# Editing a nanobody against a nitrate reductase chaperone

The target is the nitrate reductase molybdenum cofactor assembly chaperone from Thermaceae.

Target sequence: MNPNPTLKTLALAFEYPRQGSLGVLWEQTHSLPYTPAKLHLERFLKAVSQLKLSEREELHTRTLDLSPLFAPYVGFAVYGEDYRRGAFMAALNREMQGLGLELRGELPDHLAVVLNYLALAPEPLPELMELLEPALAAMCKTLKTMEPDNPYLHLLEAVRQAVRELPKAKAQDQAQRSPWPSLGAQSSPGGGIR

Starting nanobody, numbered sequentially: QLQLVESGGGLVQAGGSLRLSCTASGFTGLMGWFRQGPGKEREFVASIGPIGRVTNYADSVKGRFTISRDNAKNTLYLQMNSLKSEDTAVYYCAASIGVGFISSSDPSSYQYWGKGTRVTVSS

Structure prediction before any mutation:
């Protein structure tokens, strides 16, 4: 199966910025289908294009690596330190090994790893599909509270749109609300634009 | 600045029940209840994750207290049943705005605190 190019490009956008990486991201983004995910990804790229490499490096580090309150890990967002995160990560790891996906020292529930998995998996792990929308919503709300002008809010919204565009159980057509009862009451693959 | 306001405290007879509420002025992730009894240090009572899927309780309240949240109303609850005199304390609502959570029984995991609501259990 050919990897989903939108999900692959989104995963790449989460990587640590290096010389030339922004040009690669723009080139890949221009080739994507015209979808809400692409529009939000372009907003991210436009925002970070105003920054020098050193400023993009600092932004990445303070947002994704060293933030005391924000971490881009799906299972951590939902389960915290509960044993169910470990079980979830073990199930993801088995799926990823079956696809030959390399984690390169990262945990299986890291959002970039999850995006690469979703780009390859014909039938993604059902628990992941249940948790994605509530986890992404929490990530967006936390980051917005911490730093409302942070460009990574656009990237997270691009991910939310791309996830909403996935065929969920092939027969699923979602309403505009979360497939979970509510985010705080208690997880969609979310509501949104198809 | 995020604000947390507790309500529902009062005087209740041993064996009775009481429901505490805590309304947050905005988004909260991990939330918890702590209490401080007369002459005692503040202690953990219960916590609930941002999605509501994970709850934790102090051993002294398991089976008697139930933590819950309604994120549409930004409100945290503590249902307290089978109350005992040792439950007499000021109860504090606590919250984190972080996306994940560890050490939910540790007060240092919470950045925001309410001013507390007093619960008195008479014998």
């Amino acid at each position: 199966m050919n990897p989903n190019p939108t999900l692959k490009t989104l995963a790449l956008a989460f990587e640590y910025p290096r010389q030339g990486s922004l040009g690669v991201l723009w080139e890949q983004t221009h080739s994507l289908p015209y979808t809400p995910a692409k529009l939000h990804l372009e907003r991210f790229l436009k925002a970070v294009s105003q920054l020098k490499l050193s400023e993009r490096e600092e932004l990445h580090t303070r947002t994704l690596d060293l933030s005391p309150l924000f971490a881009p890990y799906v299972g951590f967002a939902v389960y915290g330190e509960d044993y169910r995160r470990g079980a979830f990560m073990a199930a993801l790891n088995r799926e990823m090994q079956g696809l030959g996906l390399e984690l390169r020292g990262e945990l299986p529930d890291h959002l970039a790893v999850v995006l690469n998995y979703l780009a390859l998996a014909p039938e993604p792990l059902p628990e992941l599909m249940e948790l994605l929308e509530p986890a992404l919503a929490a990530m967006c709300k936390t980051l917005k509270t911490m730093e409302p002008d942070n460009p990574y809010l656009h990237l997270l919204e691009a991910v939310r749109q791309a996830v909403r565009e996935l065929p969920k159980a092939k027969a699923q057509d979602q309403a505009q609300r979360s497939p979970w009862p509510s985010l705080g009451a208690q997880s969609s693959p979310g509501g949104g634009i198809r | 600045q995020l604000q947390l306001v507790e309500s529902g405290g009062g005087l209740v007879q041993a064996g009775g029940s009481l429901r505490l509420s805590c309304t947050a002025s905005g988004f909260t992730g991990l939330m918890g209840w702590f209490r401080q009894g007369p002459g005692k240090e503040r202690e953990f009572v219960a916590s609930i994750g941002p999605i509501g899927r994970v709850t934790n309780y102090a051993d002294s309240v398991k089976g008697r207290f139930t933590i819950s949240r309604d994120n549409a109303k930004n409100t945290l609850y503590l249902q307290m049943n089978s109350l005992k005199s040792e439950d007499t304390a000021v109860y504090y609502c606590a919250a984190s705005i972080g996306v994940g959570f560890i050490s939910s029984s540790d007060p240092s995991s919470y950045q925001y605190w309410g001013k507390g609501t007093r619960v008195t259990v008479s014998s």

All structures and outcomes here are predicted by a model, not measured.

## Mutant 1

Problem: Binder Ile97 rests against target Leu69 and Thr145, with a backbone hydrogen bond to Thr142. What follows from changing isoleucine 97 to serine?

Solution: Predicted binding is much weaker, so the starting design remains the incumbent, the best so far. No reliable pose emerges. Serine is probably too small and polar to replace the hydrophobic packing.

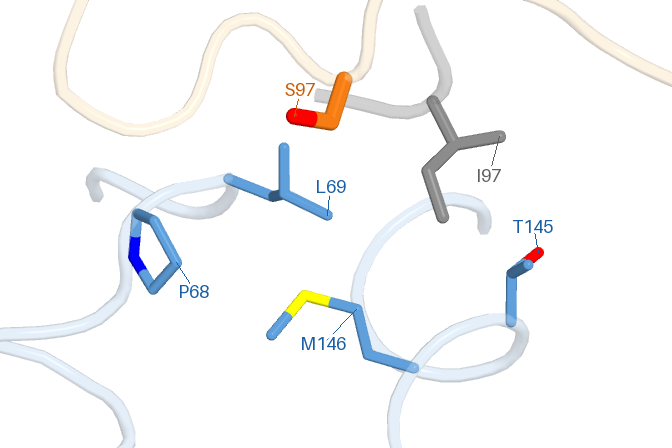
Isoleucine 97 (gray) to serine (orange), overlaid on the earlier pose, with target Leu69 and Thr145 in blue. The close-ups each come from a single predicted structure, whose polar contacts are dashed; some don't hold up in repeat predictions, and the text doesn't count them.

## Mutant 2

Problem: Binder Arg53 hydrogen-bonds to target Tyr79 and, through its backbone, Arg84. How does arginine 53 to serine fare?

Solution: It comes out behind in the prediction and cannot be placed with confidence. Serine may be too short to reach Tyr79.

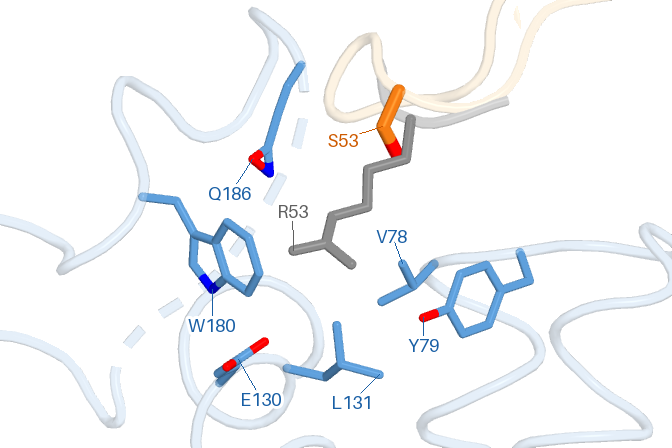
Arginine 53 to serine on the earlier pose, with target Val78 and Tyr79.

## Mutant 3

Problem: Binder Phe101 lies against target Tyr79 and Gly80 and pairs backbones with Glu81. What does phenylalanine 101 to histidine do?

Solution: Predicted affinity decreases sharply, and the binding mode is uncertain. A smaller, more polar ring probably covers this surface poorly.

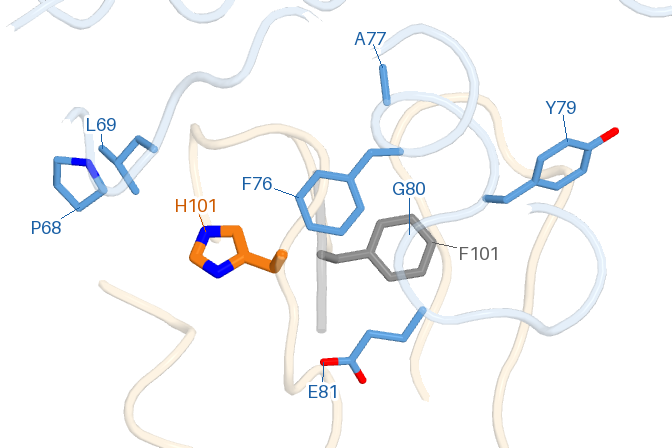
Phenylalanine 101 to histidine, with target Tyr79, Gly80 and Glu81.

## Mutant 4

Problem: Binder Ile51 touches target Val78 and Pro134. What is the effect of isoleucine 51 to leucine?

Solution: The mutant is predicted to bind worse and has no dependable pose. Both residues are hydrophobic and equal in size, so the position of the branch may matter.

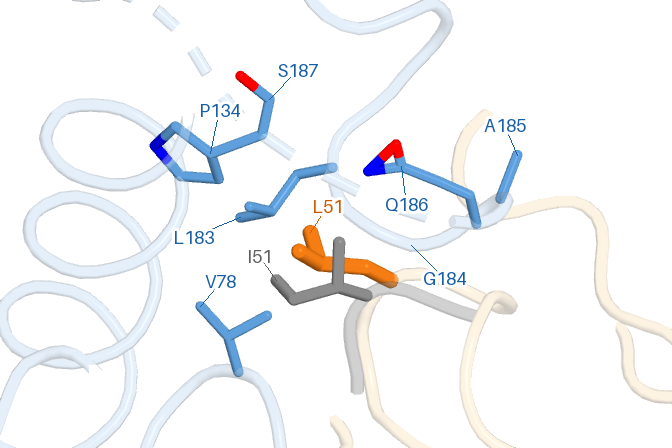
Isoleucine 51 to leucine on the earlier pose, with target Val78 and Pro134.

## Mutant 5

Problem: At that same contact with target Val78 and Pro134, how does isoleucine 51 to methionine compare with the incumbent?

Solution: This edit is expected to reduce affinity greatly, and the pose is unresolved. Like leucine, flexible methionine lacks the branch near the backbone that may fit isoleucine to this patch.

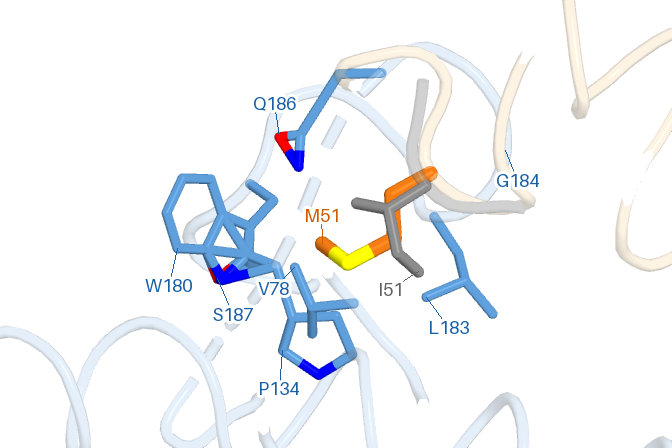
Isoleucine 51 to methionine on the earlier pose, with target Val78, Pro134 and Trp180.

## Mutant 6

Problem: Binder Gly29 has no consistent contact with the target. What happens with glycine 29 to asparagine?

Solution: Predicted affinity increases, making this mutant the incumbent. Asn29 hydrogen-bonds to target Thr142, a pairing of amide and hydroxyl that plausibly explains the gain. Binder Pro50 and Arg53 gain packing against target Val78 and Tyr79 respectively, while binder Phe27 leaves Thr142.

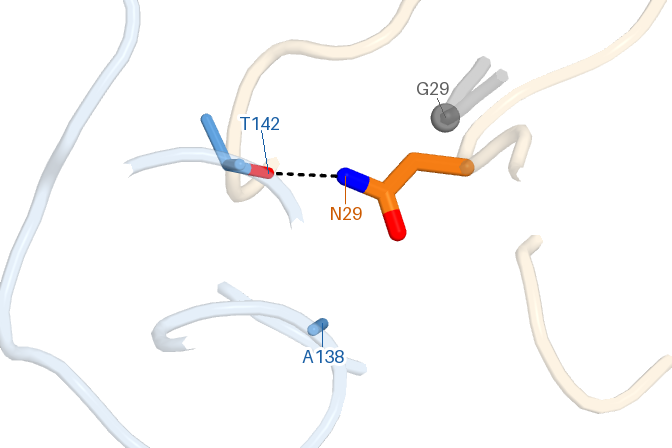
Glycine 29 to asparagine, with target Ala138 and Thr142.

## Mutant 7

Problem: Binder Leu30 makes no lasting target contact. How does leucine 30 to tyrosine fare?

Solution: It comes out far behind in the prediction, without a trustworthy pose. The contacts do not explain why, though the larger ring might disturb the binder's own loops.

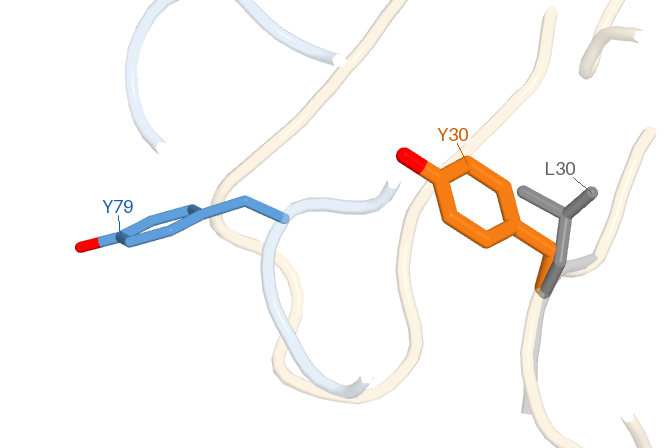
Leucine 30 to tyrosine on the earlier pose, with target Tyr79.

## Mutant 8

Problem: Binder Gly52 has no regular partner on the target. What does glycine 52 to valine do?

Solution: Predicted binding is stronger, and the edit is kept. Val52 nestles against target Val78 and Tyr79. This hydrophobic contact seems to outweigh the losses, as binder Pro50 leaves Val78 and binder Arg53 gives up its hydrogen bond and packing with Tyr79.

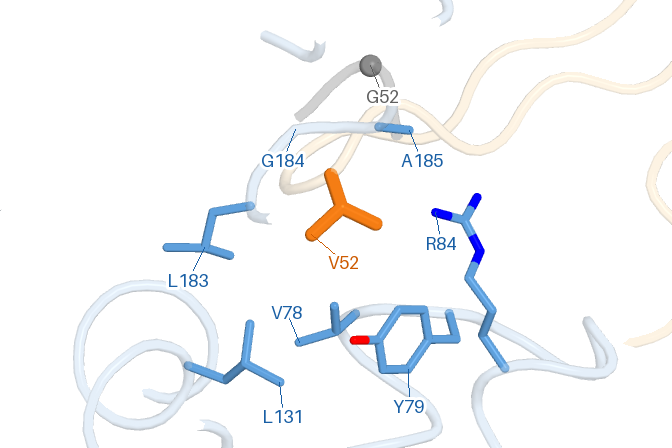
Glycine 52 to valine, the old binder overlaid on the new pose, with target Val78 and Tyr79.

## Mutant 9

Problem: Binder Arg53 now lacks a stable target contact. What follows from arginine 53 to alanine?

Solution: Predicted affinity decreases. Ala53 finds no partner either, and binder Ile102 loses its packing against target Glu81. Since serine also fell behind here, arginine may help indirectly through its charge or by supporting the loop.

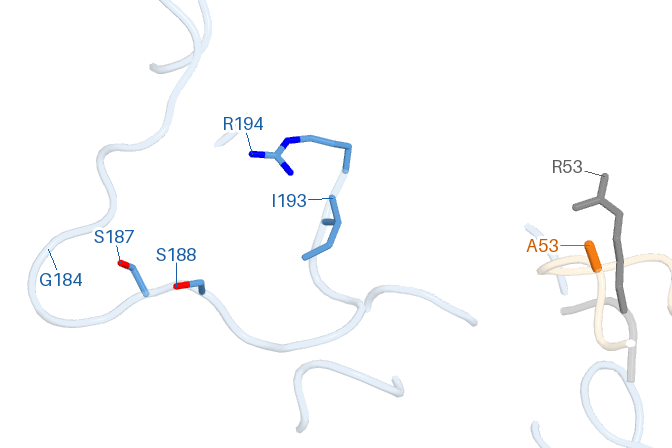
Arginine 53 to alanine, with target Gly184, Ser187 and Ser188.

## Mutant 10

Problem: Binder Gly98 only grazes target Leu69 and Thr142. What is the effect of glycine 98 to serine?

Solution: The mutant is predicted to bind far worse, and its placement is uncertain. Between binder Ile97 and Val99, the loop may need glycine's small size or backbone freedom.

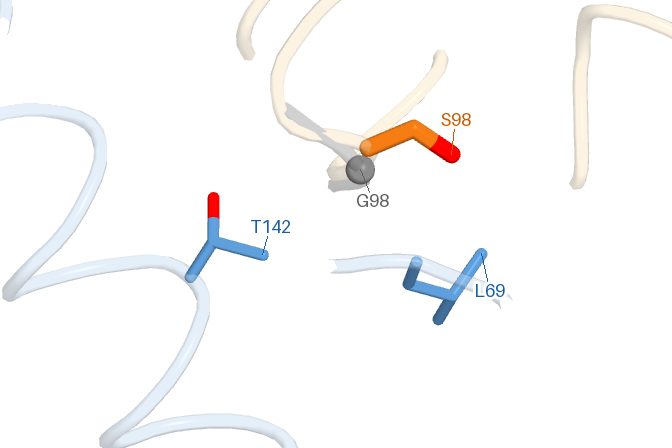
Glycine 98 to serine, with target Leu69 and Thr142.

## Mutant 11

Problem: Binder Phe101 still covers target Tyr79 and Gly80 and pairs backbones with Glu81. How does phenylalanine 101 to tyrosine fare?

Solution: The edit is expected to enhance affinity and joins the incumbent. The pose shifts, and Tyr101 keeps those contacts while adding a hydrogen bond to the backbone of target Tyr79. Unlike histidine, tyrosine retains the six-membered ring, which probably preserves packing while its hydroxyl adds an anchor.

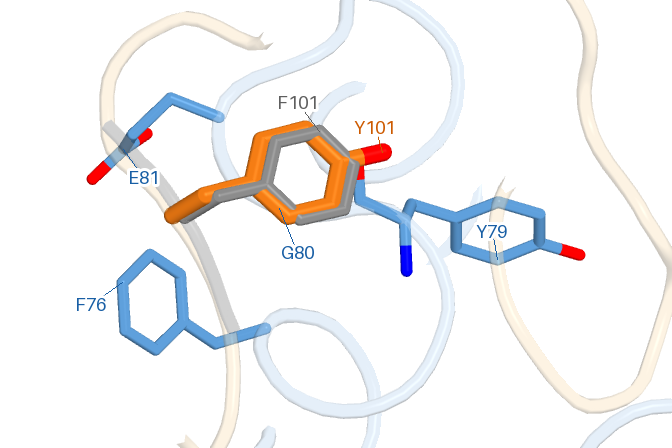
Phenylalanine 101 to tyrosine, with target Tyr79, Gly80 and Glu81.

## Mutant 12

Problem: In the new incumbent, Gly98 still brushes target Leu69 and Thr142. What does glycine 98 to serine do in this setting?

Solution: Predicted binding is again much weaker, with no reliable pose. The apparent need for glycine survives the edit at binder position 101.

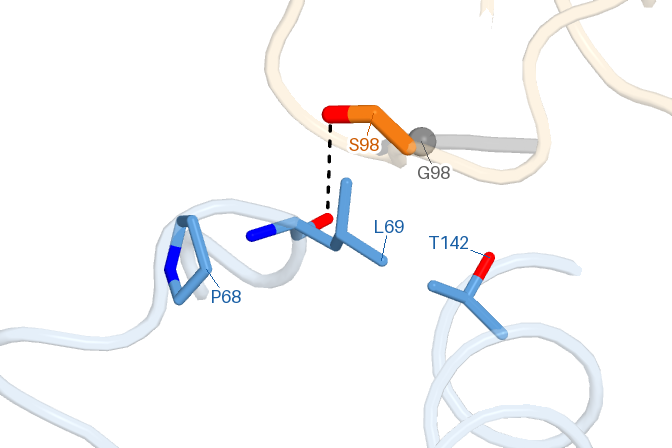
Glycine 98 to serine, with target Pro68, Leu69 and Thr142.

## Mutant 13

Problem: Binder Val54 sits against target Tyr79 and Arg84. What happens with valine 54 to proline?

Solution: Predicted affinity decreases steeply. The binder shifts, and Pro54 only skims target Val78 and Arg84. Proline's constrained backbone may bend the loop away from Tyr79.

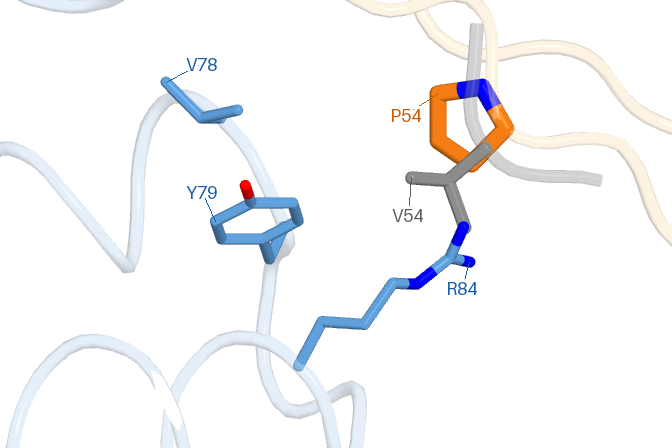
Valine 54 to proline, with target Val78, Tyr79 and Arg84.

## Mutant 14

Problem: Binder Leu30 still has no firm target contact. With Val52 and Tyr101 now in the binder, how does leucine 30 to tyrosine fare?

Solution: Once more it is predicted to bind far worse. In a shifted pose, Tyr30 lightly touches target Tyr79 and Gly80, and binder Ser103 gains a backbone hydrogen bond to target Glu81. The losses probably count for more: binder Val54 leaves target Arg84, and binder Tyr101 loses its packing and hydrogen bond with target Tyr79.

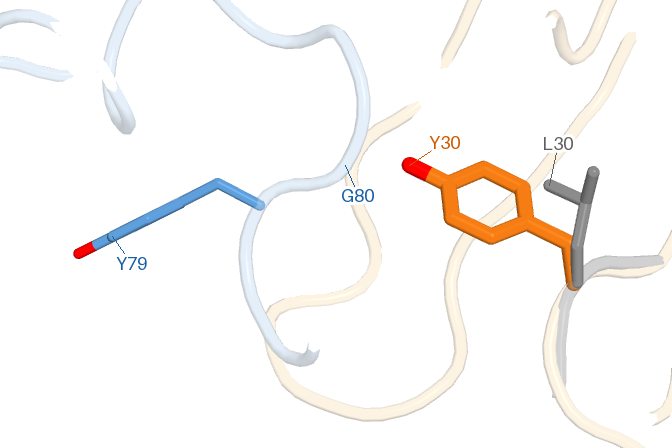
Leucine 30 to tyrosine, the old binder overlaid on the new pose, with target Tyr79 and Gly80.

## Mutant 15

Problem: Binder Gly98 makes only glancing contact with target Leu69 and Thr142. What follows from glycine 98 to glutamate?

Solution: The mutant comes out far behind in the prediction and cannot be placed reliably. As with serine, a side chain may crowd or strain the loop, and glutamate also brings a charge.

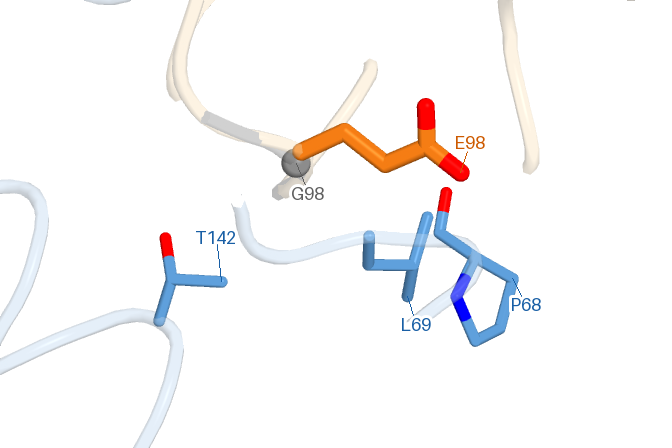
Glycine 98 to glutamate on the earlier pose, with target Pro68, Leu69 and Thr142.

## Mutant 16

Problem: The incumbent's Ser103 has no persistent target contact. What does serine 103 to lysine do?

Solution: It is expected to reduce affinity greatly. Lys103 hydrogen-bonds through its backbone to target Glu81, but no salt bridge appears. The pose moves, separating binder Val54 from target Arg84 and undoing the packing of binder Tyr101 against target Tyr79, which probably explains the cost.

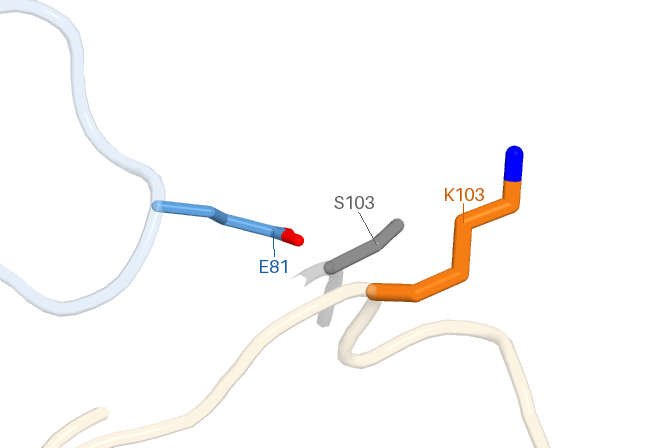
Serine 103 to lysine, with target Glu81.

## Mutant 17

Problem: Binder Asn29 hydrogen-bonds to target Thr142. What is the effect of reverting asparagine 29 to glycine?

Solution: Predicted binding is much weaker, and no convincing pose remains. Asparagine appears to matter even alongside the later edits, through its hydrogen bond or by making the loop less flexible.

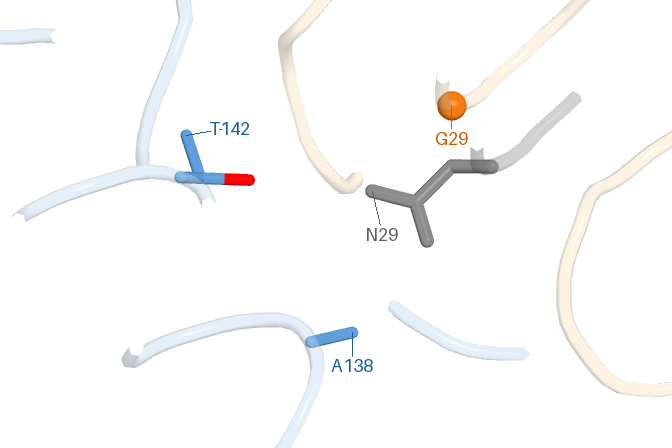
Asparagine 29 to glycine, with target Ala138 and Thr142.

## What the predictions favor

The best design is mutant 11, which combines glycine 29 to asparagine, glycine 52 to valine and phenylalanine 101 to tyrosine. It is predicted to bind far better than the start, with a confidently modelled interface.

Final sequence: QLQLVESGGGLVQAGGSLRLSCTASGFTNLMGWFRQGPGKEREFVASIGPIVRVTNYADSVKGRFTISRDNAKNTLYLQMNSLKSEDTAVYYCAASIGVGYISSSDPSSYQYWGKGTRVTVSS

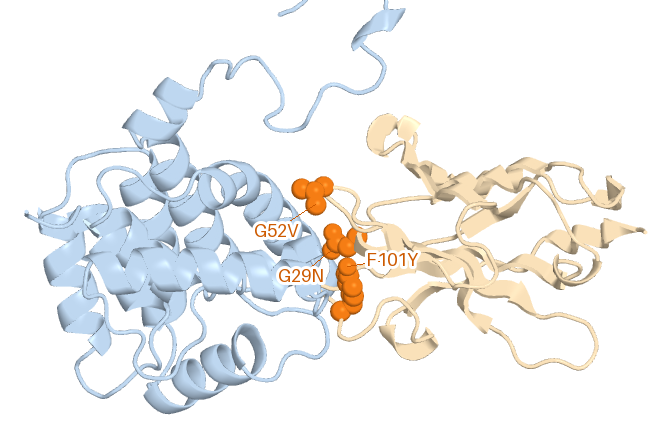
The final complex, with the target pale blue, the binder pale orange and the edited side chains as orange spheres.

The predictions favor hydrophobic side chains branched near the backbone around target Val78 and Tyr79, supplied by binder Ile51, Val52 and Val54. These also reach target Pro134, Trp180 and Arg84. Binder Ile97 and Val99 add hydrophobic packing and backbone hydrogen bonds around target Leu69 and Thr142, although no edit tests Val99.

Polar groups are favored where they find a partner: an amide at binder position 29 for target Thr142, and a hydroxyl-bearing aromatic ring at 101 for target Tyr79 and Gly80.

The predictions also favor keeping binder Leu30, Arg53, Gly98 and Ser103, despite little direct contact. They argue against reshaping binder Ile51, shrinking Ile97, placing proline at 54 or histidine at 101, and gaining peripheral contacts at the expense of packing against target Tyr79.